Scientist: What surface does this minibinder cover on its target, a ketosteroid isomerase-like protein from the Terrabacteria group?

The target sequence is MAATGPNLIEEFAKYFNSGDLDGLVSLYEGGAAFIPEPGTVLTDAAGLRAALQAFLDTKGTASIVSTTETVNGDLALTHSHWRIDIPGGGVLEHTSAEVTRRQADGTWRYVIDNPFGGAVLG

The 66-residue starting binder is SELERQLKDQFFNIANGGEPELKAMTEEEMEAEFEAFLEETKNAPPEDLLMALIQFAIRLARRRAQ

In silico complex, binder last:
Amino acid sequence: MAATGPNLIEEFAKYFNSGDLDGLVSLYEGGAAFIPEPGTVLTDAAGLRAALQAFLDTKGTASIVSTTETVNGDLALTHSHWRIDIPGGGVLEHTSAEVTRRQADGTWRYVIDNPFGGAVLG
Amino acid sequence: SELERQLKDQFFNIANGGEPELKAMTEEEMEAEFEAFLEETKNAPPEDLLMALIQFAIRLARRRAQ
């Protein structure tokens, strides 16, 4: 069943765990903003692919601990508590902030994705 | 140190991973970038180092593609 809800993190984890970079990219609108760290916004296709590839190159397994969503019309703000378990010693565990938008066909795509952005900045 | 060696192994995996359109860095280039990463993160809490490593690798990949 196609994902018709505003929180895409389960589809993201599915593509991540299969190493499917094209699948991951398909979850984003063209020109979507990817924020890998404070002060950096990537809006180009090559930048997005490079960022997603870096996460894939951890060779880790992604799991989703919890999510929240707030929907207002065609936009949703989501937060996802995610973790990546890395072979050989490591856990990358953070809370993201994402904005998704309803498409004409009723599916949703990321327009802003900040994988580390769920933390309050001091 | 053992922590530094483990971090270096992860850095080499991530910074030189499967981006097909970029020429792989030489070992000397990788060592230099890892030293830059260590200097940038010298005051970071240990729990933030893997996140910082991914962020560094993304910046590096973008720079090398330009």

Colleague: It covers a target helix from A50 to T58, strand residues including I86, L92 and H94, and loops carrying P36, E37 and F116. All the structures are computed models, and the binding outcomes are predictions drawn from them, not measurements.

Scientist: The first trial changes binder Q to V at position 55, in helix 4. The glutamine hydrogen-bonds to the backbone of target P36 and lies against E37 and F116.

Colleague: That is predicted to destabilize the complex greatly. Valine keeps only the contact with target E37, probably because it is short and its side chain cannot hydrogen-bond.

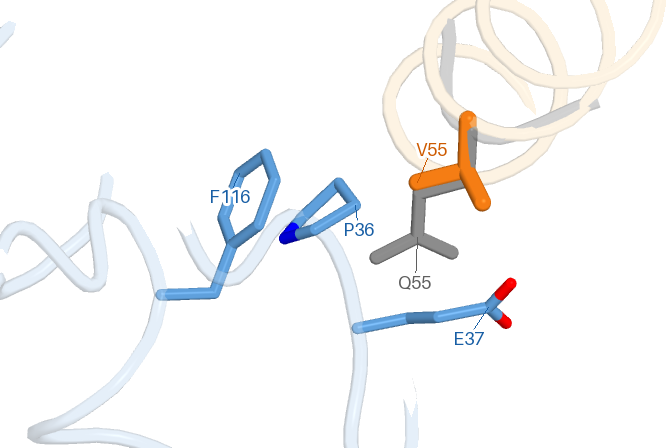
Q to V at binder position 55, with the old side chain gray, the new one orange, and target P36, E37 and F116 blue. Dashes in these pictures mark polar contacts in a single prediction; only those that persist from model to model count as bonds in the text.

Scientist: What about I to A at position 54 with R to K at position 62? The isoleucine touches target F55 and T58, while the arginine meets target L42 and forms a salt bridge with D44.

Colleague: The pair comes out far behind in the prediction. The binder cannot be placed reliably, so there are no contacts to explain the result or single out either mutation.

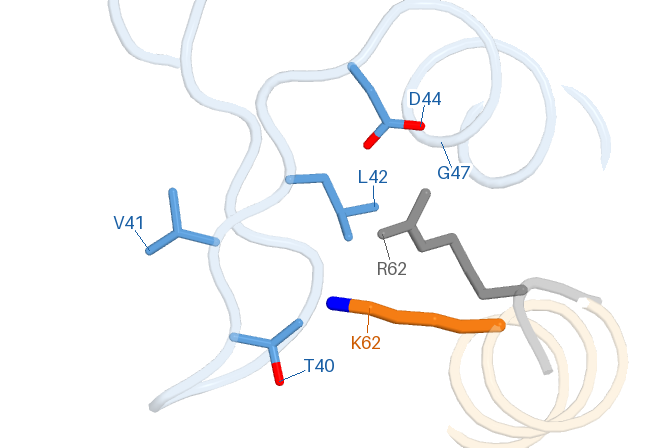
R to K at binder position 62, near target L42 and D44.

Scientist: And Q to T at position 10, in helix 1? The glutamine only grazes target I86 and G89.

Colleague: The calculation favors it, and this becomes the current lead. Threonine rests on target T58, while binder Q6, N13 and E19 gain contacts with target G88, K59 and A50, respectively. Binder I14 loses target T58, but the smaller residue may let helix 1 settle better overall.

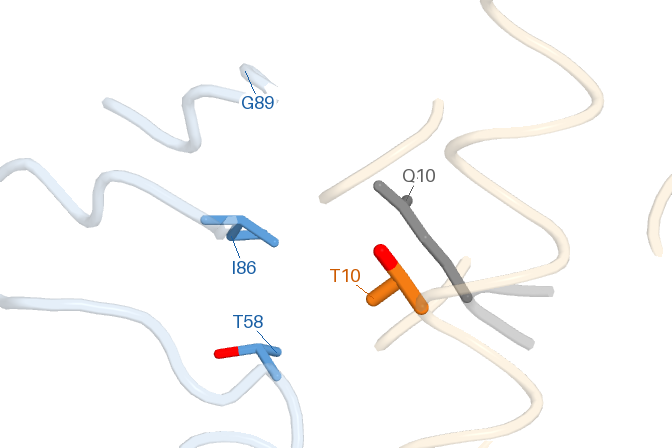
Q to T at binder position 10, with target T58, I86 and G89.

Scientist: Next is E to D at position 19, a binder loop residue lying against target A50 and Q53.

Colleague: The prediction is about level, so the current lead stays. Aspartate makes no lasting target contact, which suggests that glutamate's contacts contribute little.

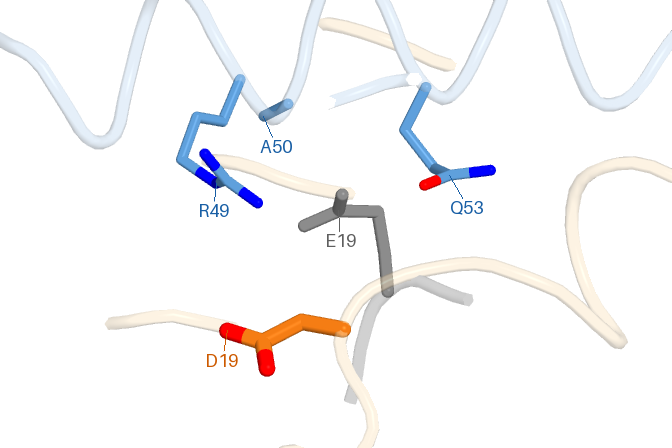
E to D at binder position 19, beside target R49, A50 and Q53.

Scientist: How about G to D at position 18 with I to R at position 54? The glycine's backbone hydrogen-bonds to target D57, and the isoleucine sits against target F55 and T58.

Colleague: They are strongly disfavored by the calculation, and no dependable arrangement of the complex emerges. Burying a charge or losing glycine's backbone freedom could be costly, but this trial cannot separate the two.

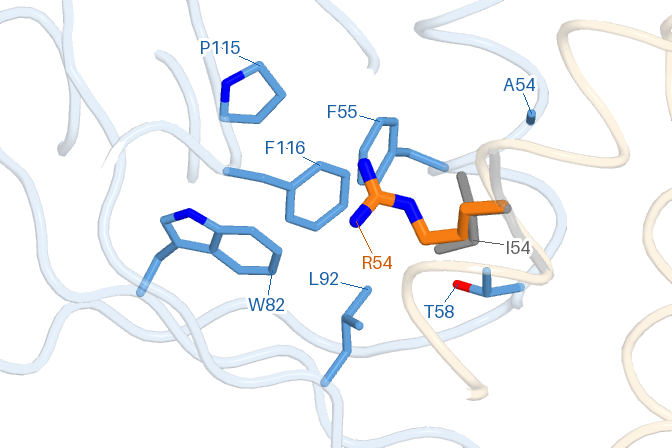
I to R at binder position 54, overlaid on the earlier design's pose, near target F55, T58 and L92.

Scientist: Take Q to W at position 55 with R to N at position 62. The glutamine contacts target P36, E37 and F116, and the arginine target L42 and D44.

Colleague: This falls far behind the current lead in the prediction. Tryptophan keeps the glutamine's contacts, hydrogen bond included, and adds target P38, while asparagine only brushes the surface. The lost salt bridge or the ring's bulk could be responsible.

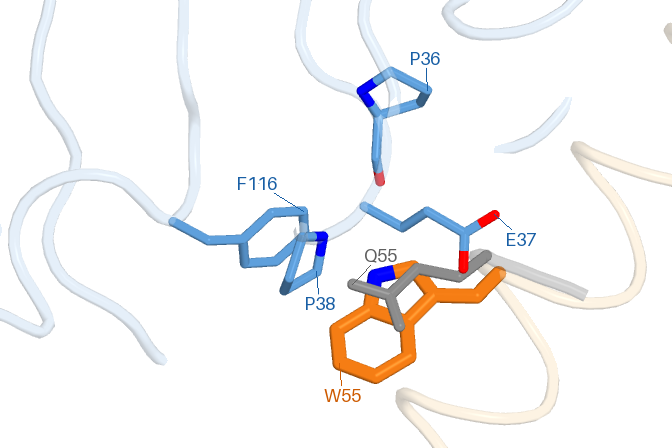
Q to W at binder position 55, with target P36, E37, P38 and F116.

Scientist: What of T to R at position 10 with N to E at position 13? The old residues touch target T58 and K59, respectively.

Colleague: Together they are predicted to destabilize the complex. Arginine merely skims target P87 through G90, glutamate hardly reaches target D57, and binder Q6 loses its hydrogen bond to target G88. Helix 1 may sit less snugly, through either mutation or both.

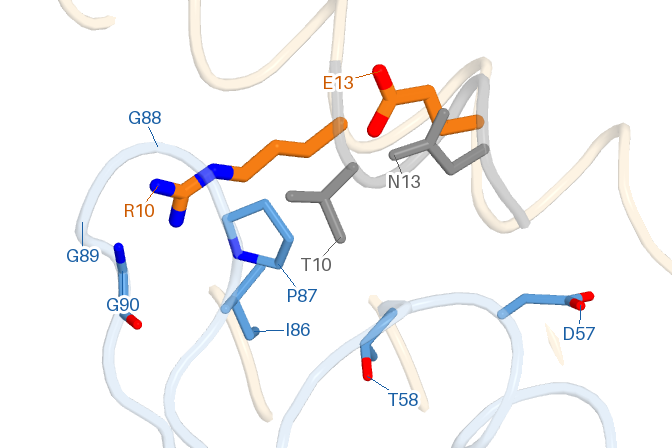
T to R at binder position 10 and N to E at position 13, near target D57, T58 and I86 through G90.

Scientist: And Q to K at position 55, replacing the glutamine that meets target P36, E37 and F116?

Colleague: The calculation disfavors it heavily. Lysine still lies against target E37 and F116 but loses the hydrogen bond to P36, and several contacts shift elsewhere. Length and positive charge apparently cannot substitute for the amide.

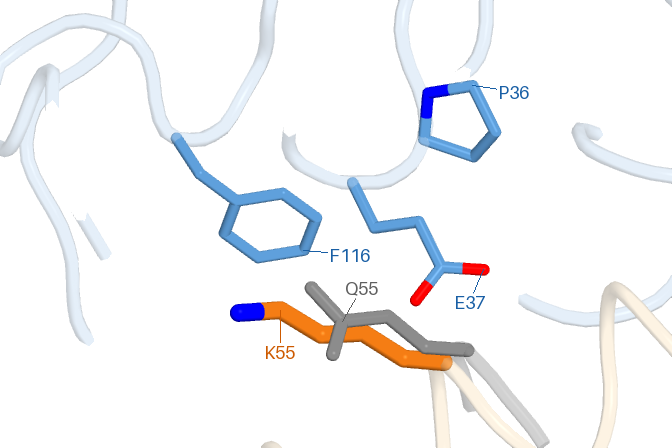
Q to K at binder position 55, beside target P36, E37 and F116.

Scientist: Now consider L to F at position 50 with M to A at position 51. The leucine covers target I86, G90 and V91, and the methionine target H94 and F116.

Colleague: Predicted stability hardly moves, and neither is kept. Phenylalanine trades target V91 for L92, and alanine still reaches both of methionine's partners. Both positions may be tolerant, or the effects may cancel.

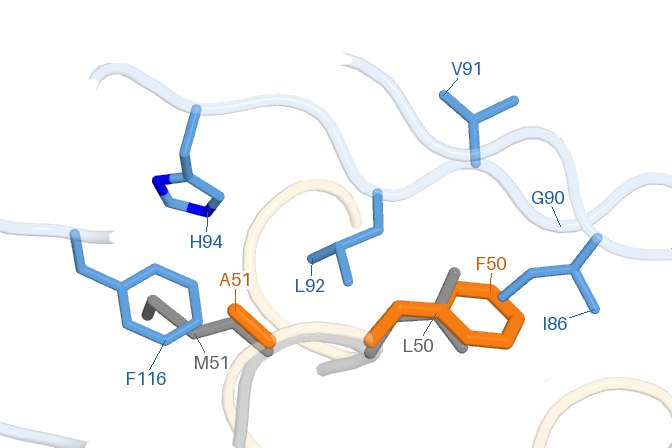
L to F at binder position 50 and M to A at position 51, with target I86, L92, H94 and F116.

Scientist: What about E to I at position 19 with L to Y at position 50? The glutamate touches target A50 and Q53, and the leucine target I86, G90 and V91.

Colleague: This comes out far ahead in the prediction, and both join binder T10 in the current lead. Isoleucine spans target A50, Q53 and A54, while tyrosine covers target I86, G90 and L92. A nonpolar side chain plausibly suits those alanines better than a charged one, though neither mutation is tested alone.

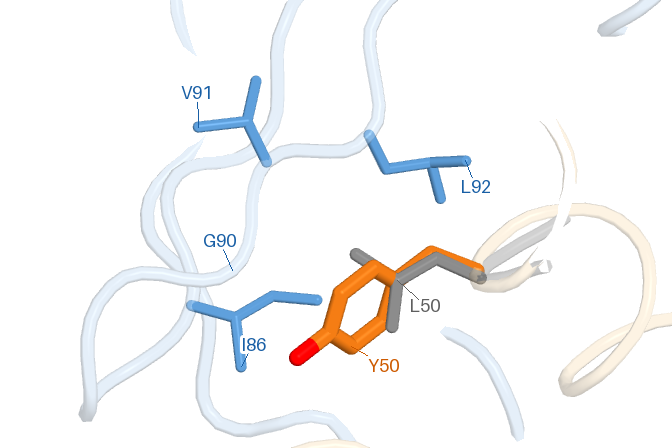
L to Y at binder position 50, near target I86, G90, V91 and L92.

Scientist: How does Q to E at position 6 fare? The glutamine hydrogen-bonds to the backbone of target G88.

Colleague: It roughly ties in the calculation, so glutamine stays. Glutamate cannot donate that bond and scarcely meets target G88, suggesting the bond matters little.

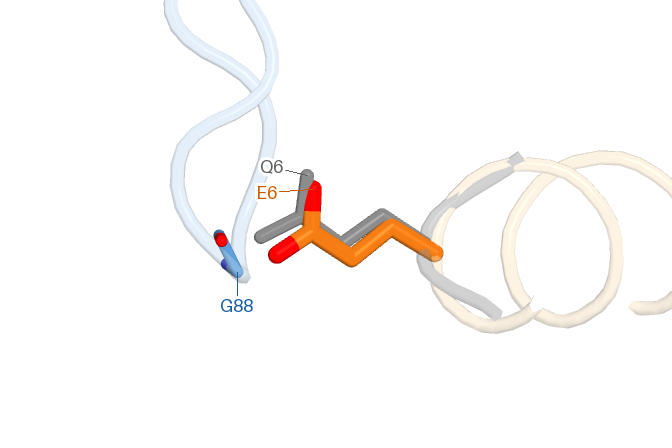
Q to E at binder position 6, beside target G88.

Scientist: And M to A at position 51 by itself, where methionine rests on target H94 and F116?

Colleague: The prediction is essentially unchanged, as is the current lead. Alanine keeps both contacts, so methionine's extra length seems dispensable.

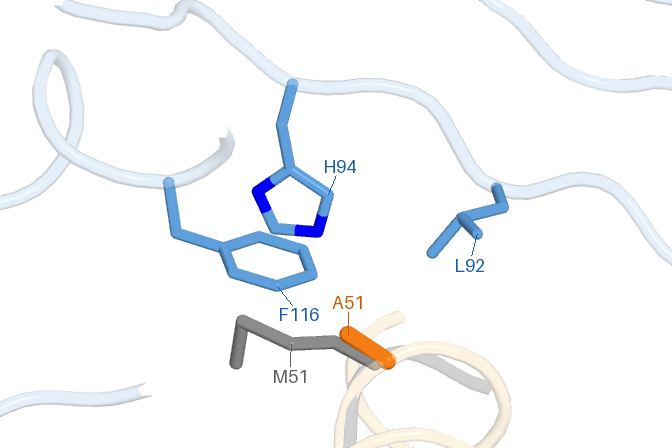
M to A at binder position 51, with target L92, H94 and F116.

Scientist: Next is I to E at position 54. In the current lead, the isoleucine touches target F55, T58 and L92.

Colleague: That mutation is predicted to destabilize the complex. Glutamate retains only target F55, and its charge is probably costly to bury in such a nonpolar patch.

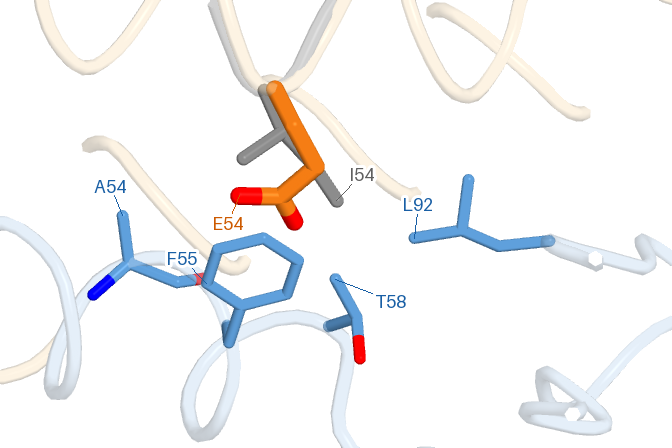
I to E at binder position 54, near target F55, T58 and L92.

Scientist: What happens with Y to H at position 50, where tyrosine lies over target I86, G90 and L92?

Colleague: The calculation has no real preference, and tyrosine remains. Histidine keeps target I86 and G90, while binder M51 picks up target L92. A smaller ring appears to be enough.

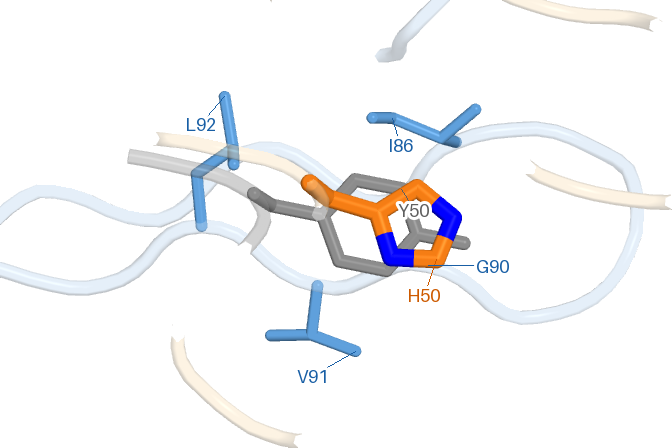
Y to H at binder position 50, with target I86, G90, V91 and L92.

Scientist: And I to R at position 58? This helix 4 residue sits against target P36 and A51.

Colleague: It comes out behind in the prediction. Arginine keeps both contacts and adds a salt bridge to target E37, but binder R62 loses target L42. The new ion pair may not repay the cost of fitting a long, charged residue into a nonpolar spot.

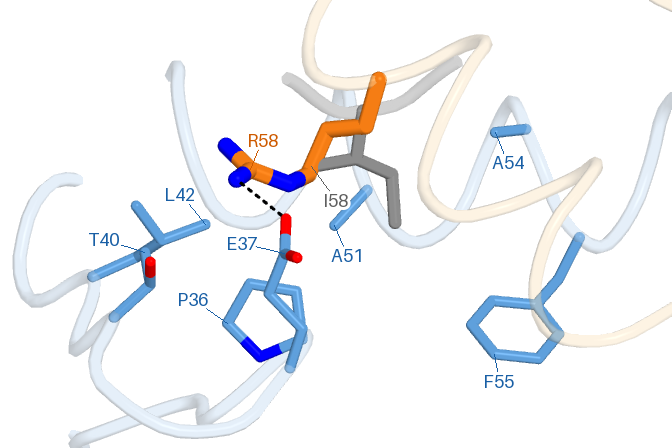
I to R at binder position 58, near target P36, E37, L42 and A51.

Scientist: Take T to V at position 10 with I to V at position 19. The threonine contacts target T58, and the isoleucine target A50, Q53 and A54.

Colleague: The pair is computed to be about neutral and is not carried forward. Binder V10 holds target T58, and binder V19 gives up only target A50. Both valines preserve a branched shape, which may be what counts.

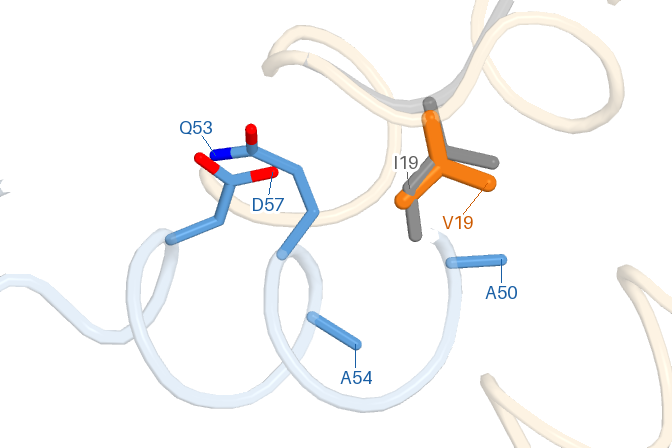
I to V at binder position 19, beside target A50, Q53 and A54.

Scientist: What about I to Y at position 19, from the same isoleucine on target A50, Q53 and A54?

Colleague: A large destabilization is predicted. Tyrosine touches target A50 and Q53 but misses A54, which isoleucine and valine reach and the acidic residues do not. Its ring is probably too bulky to nestle against the helix.

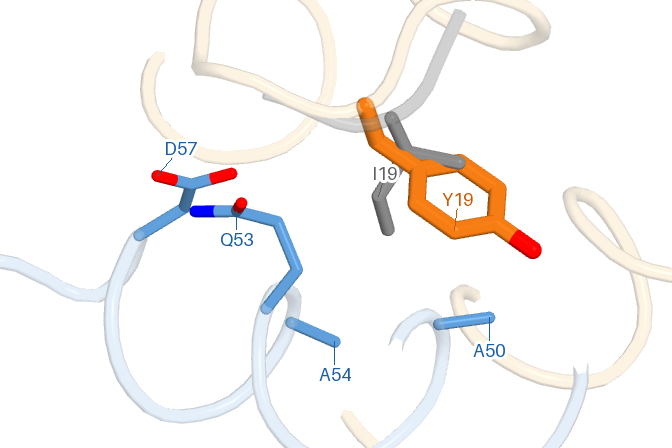
I to Y at binder position 19, with target A50, Q53, A54 and D57.

Scientist: How about N to D at position 13 with I to V at position 14? The asparagine meets target K59, and the isoleucine target A54 and D57.

Colleague: They come out about even in the prediction, so the current lead stands. Aspartate forms a salt bridge with target K59, and valine adds target T58. The bridge may be too exposed to water to contribute much.

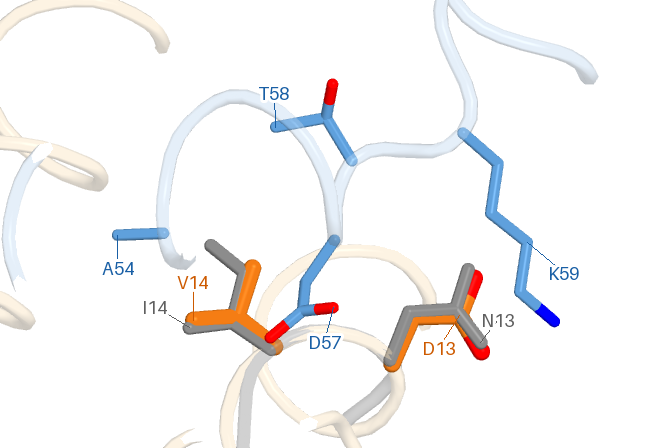
N to D at binder position 13 and I to V at position 14, near target A54, D57, T58 and K59.

Scientist: And M to L at position 51, replacing the methionine against target H94 and F116?

Colleague: It is neither favored nor disfavored by the calculation, and methionine stays. Leucine keeps target F116 but loses H94, again suggesting a tolerant position.

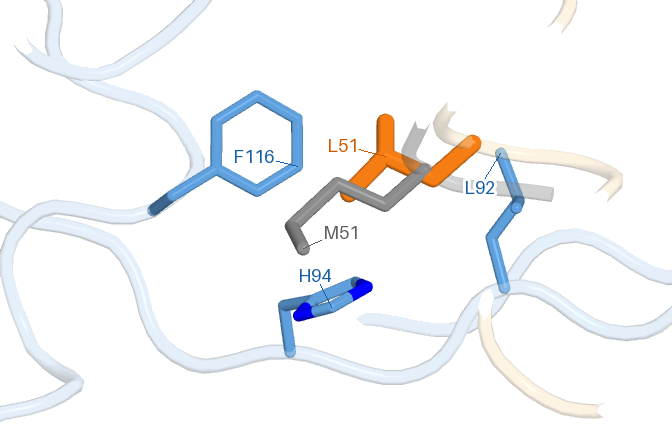
M to L at binder position 51, beside target L92, H94 and F116.

Scientist: Which design is best overall?

Colleague: The one combining Q to T at position 10, E to I at position 19 and L to Y at position 50. It comes out far ahead of the start in the prediction, with a confidently modeled interface.

Its sequence is SELERQLKDTFFNIANGGIPELKAMTEEEMEAEFEAFLEETKNAPPEDLYMALIQFAIRLARRRAQ

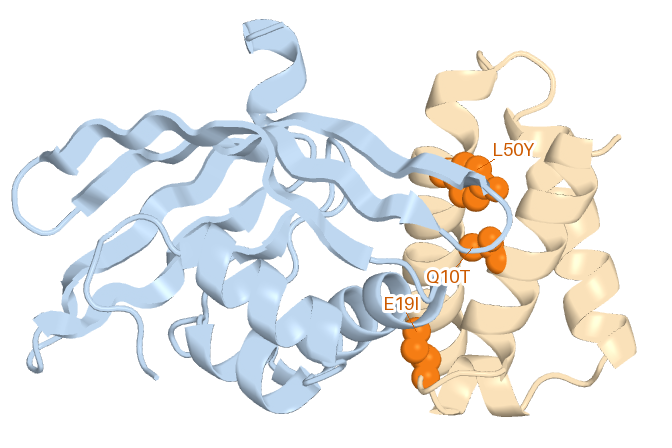
The whole final complex, with the target pale blue, the binder pale orange, and side chains that differ from the start as orange spheres.

Scientist: So what does this target want from a binder?

Colleague: The predictions favor a helix 4 with isoleucines at binder positions 54 and 58, covering target F55, L92, P36 and A51. Between them they favor glutamine at 55, hydrogen-bonded to the backbone of target P36. They also favor compact, branched residues at binder positions 10 and 19, the first on target T58 and the second nonpolar and reaching target A54. Binder G18 and R62 seem worth keeping, though they change only alongside other mutations.

Binder position 50 accepts several rings, position 51 takes small or larger nonpolar residues, and positions 6, 13 and 14 tolerate conservative swaps. The predictions argue against charge at binder positions 54 and 58, valine or lysine at 55, and a bulky ring at 19. Overall, they appear to reward a close nonpolar fit more than added salt bridges.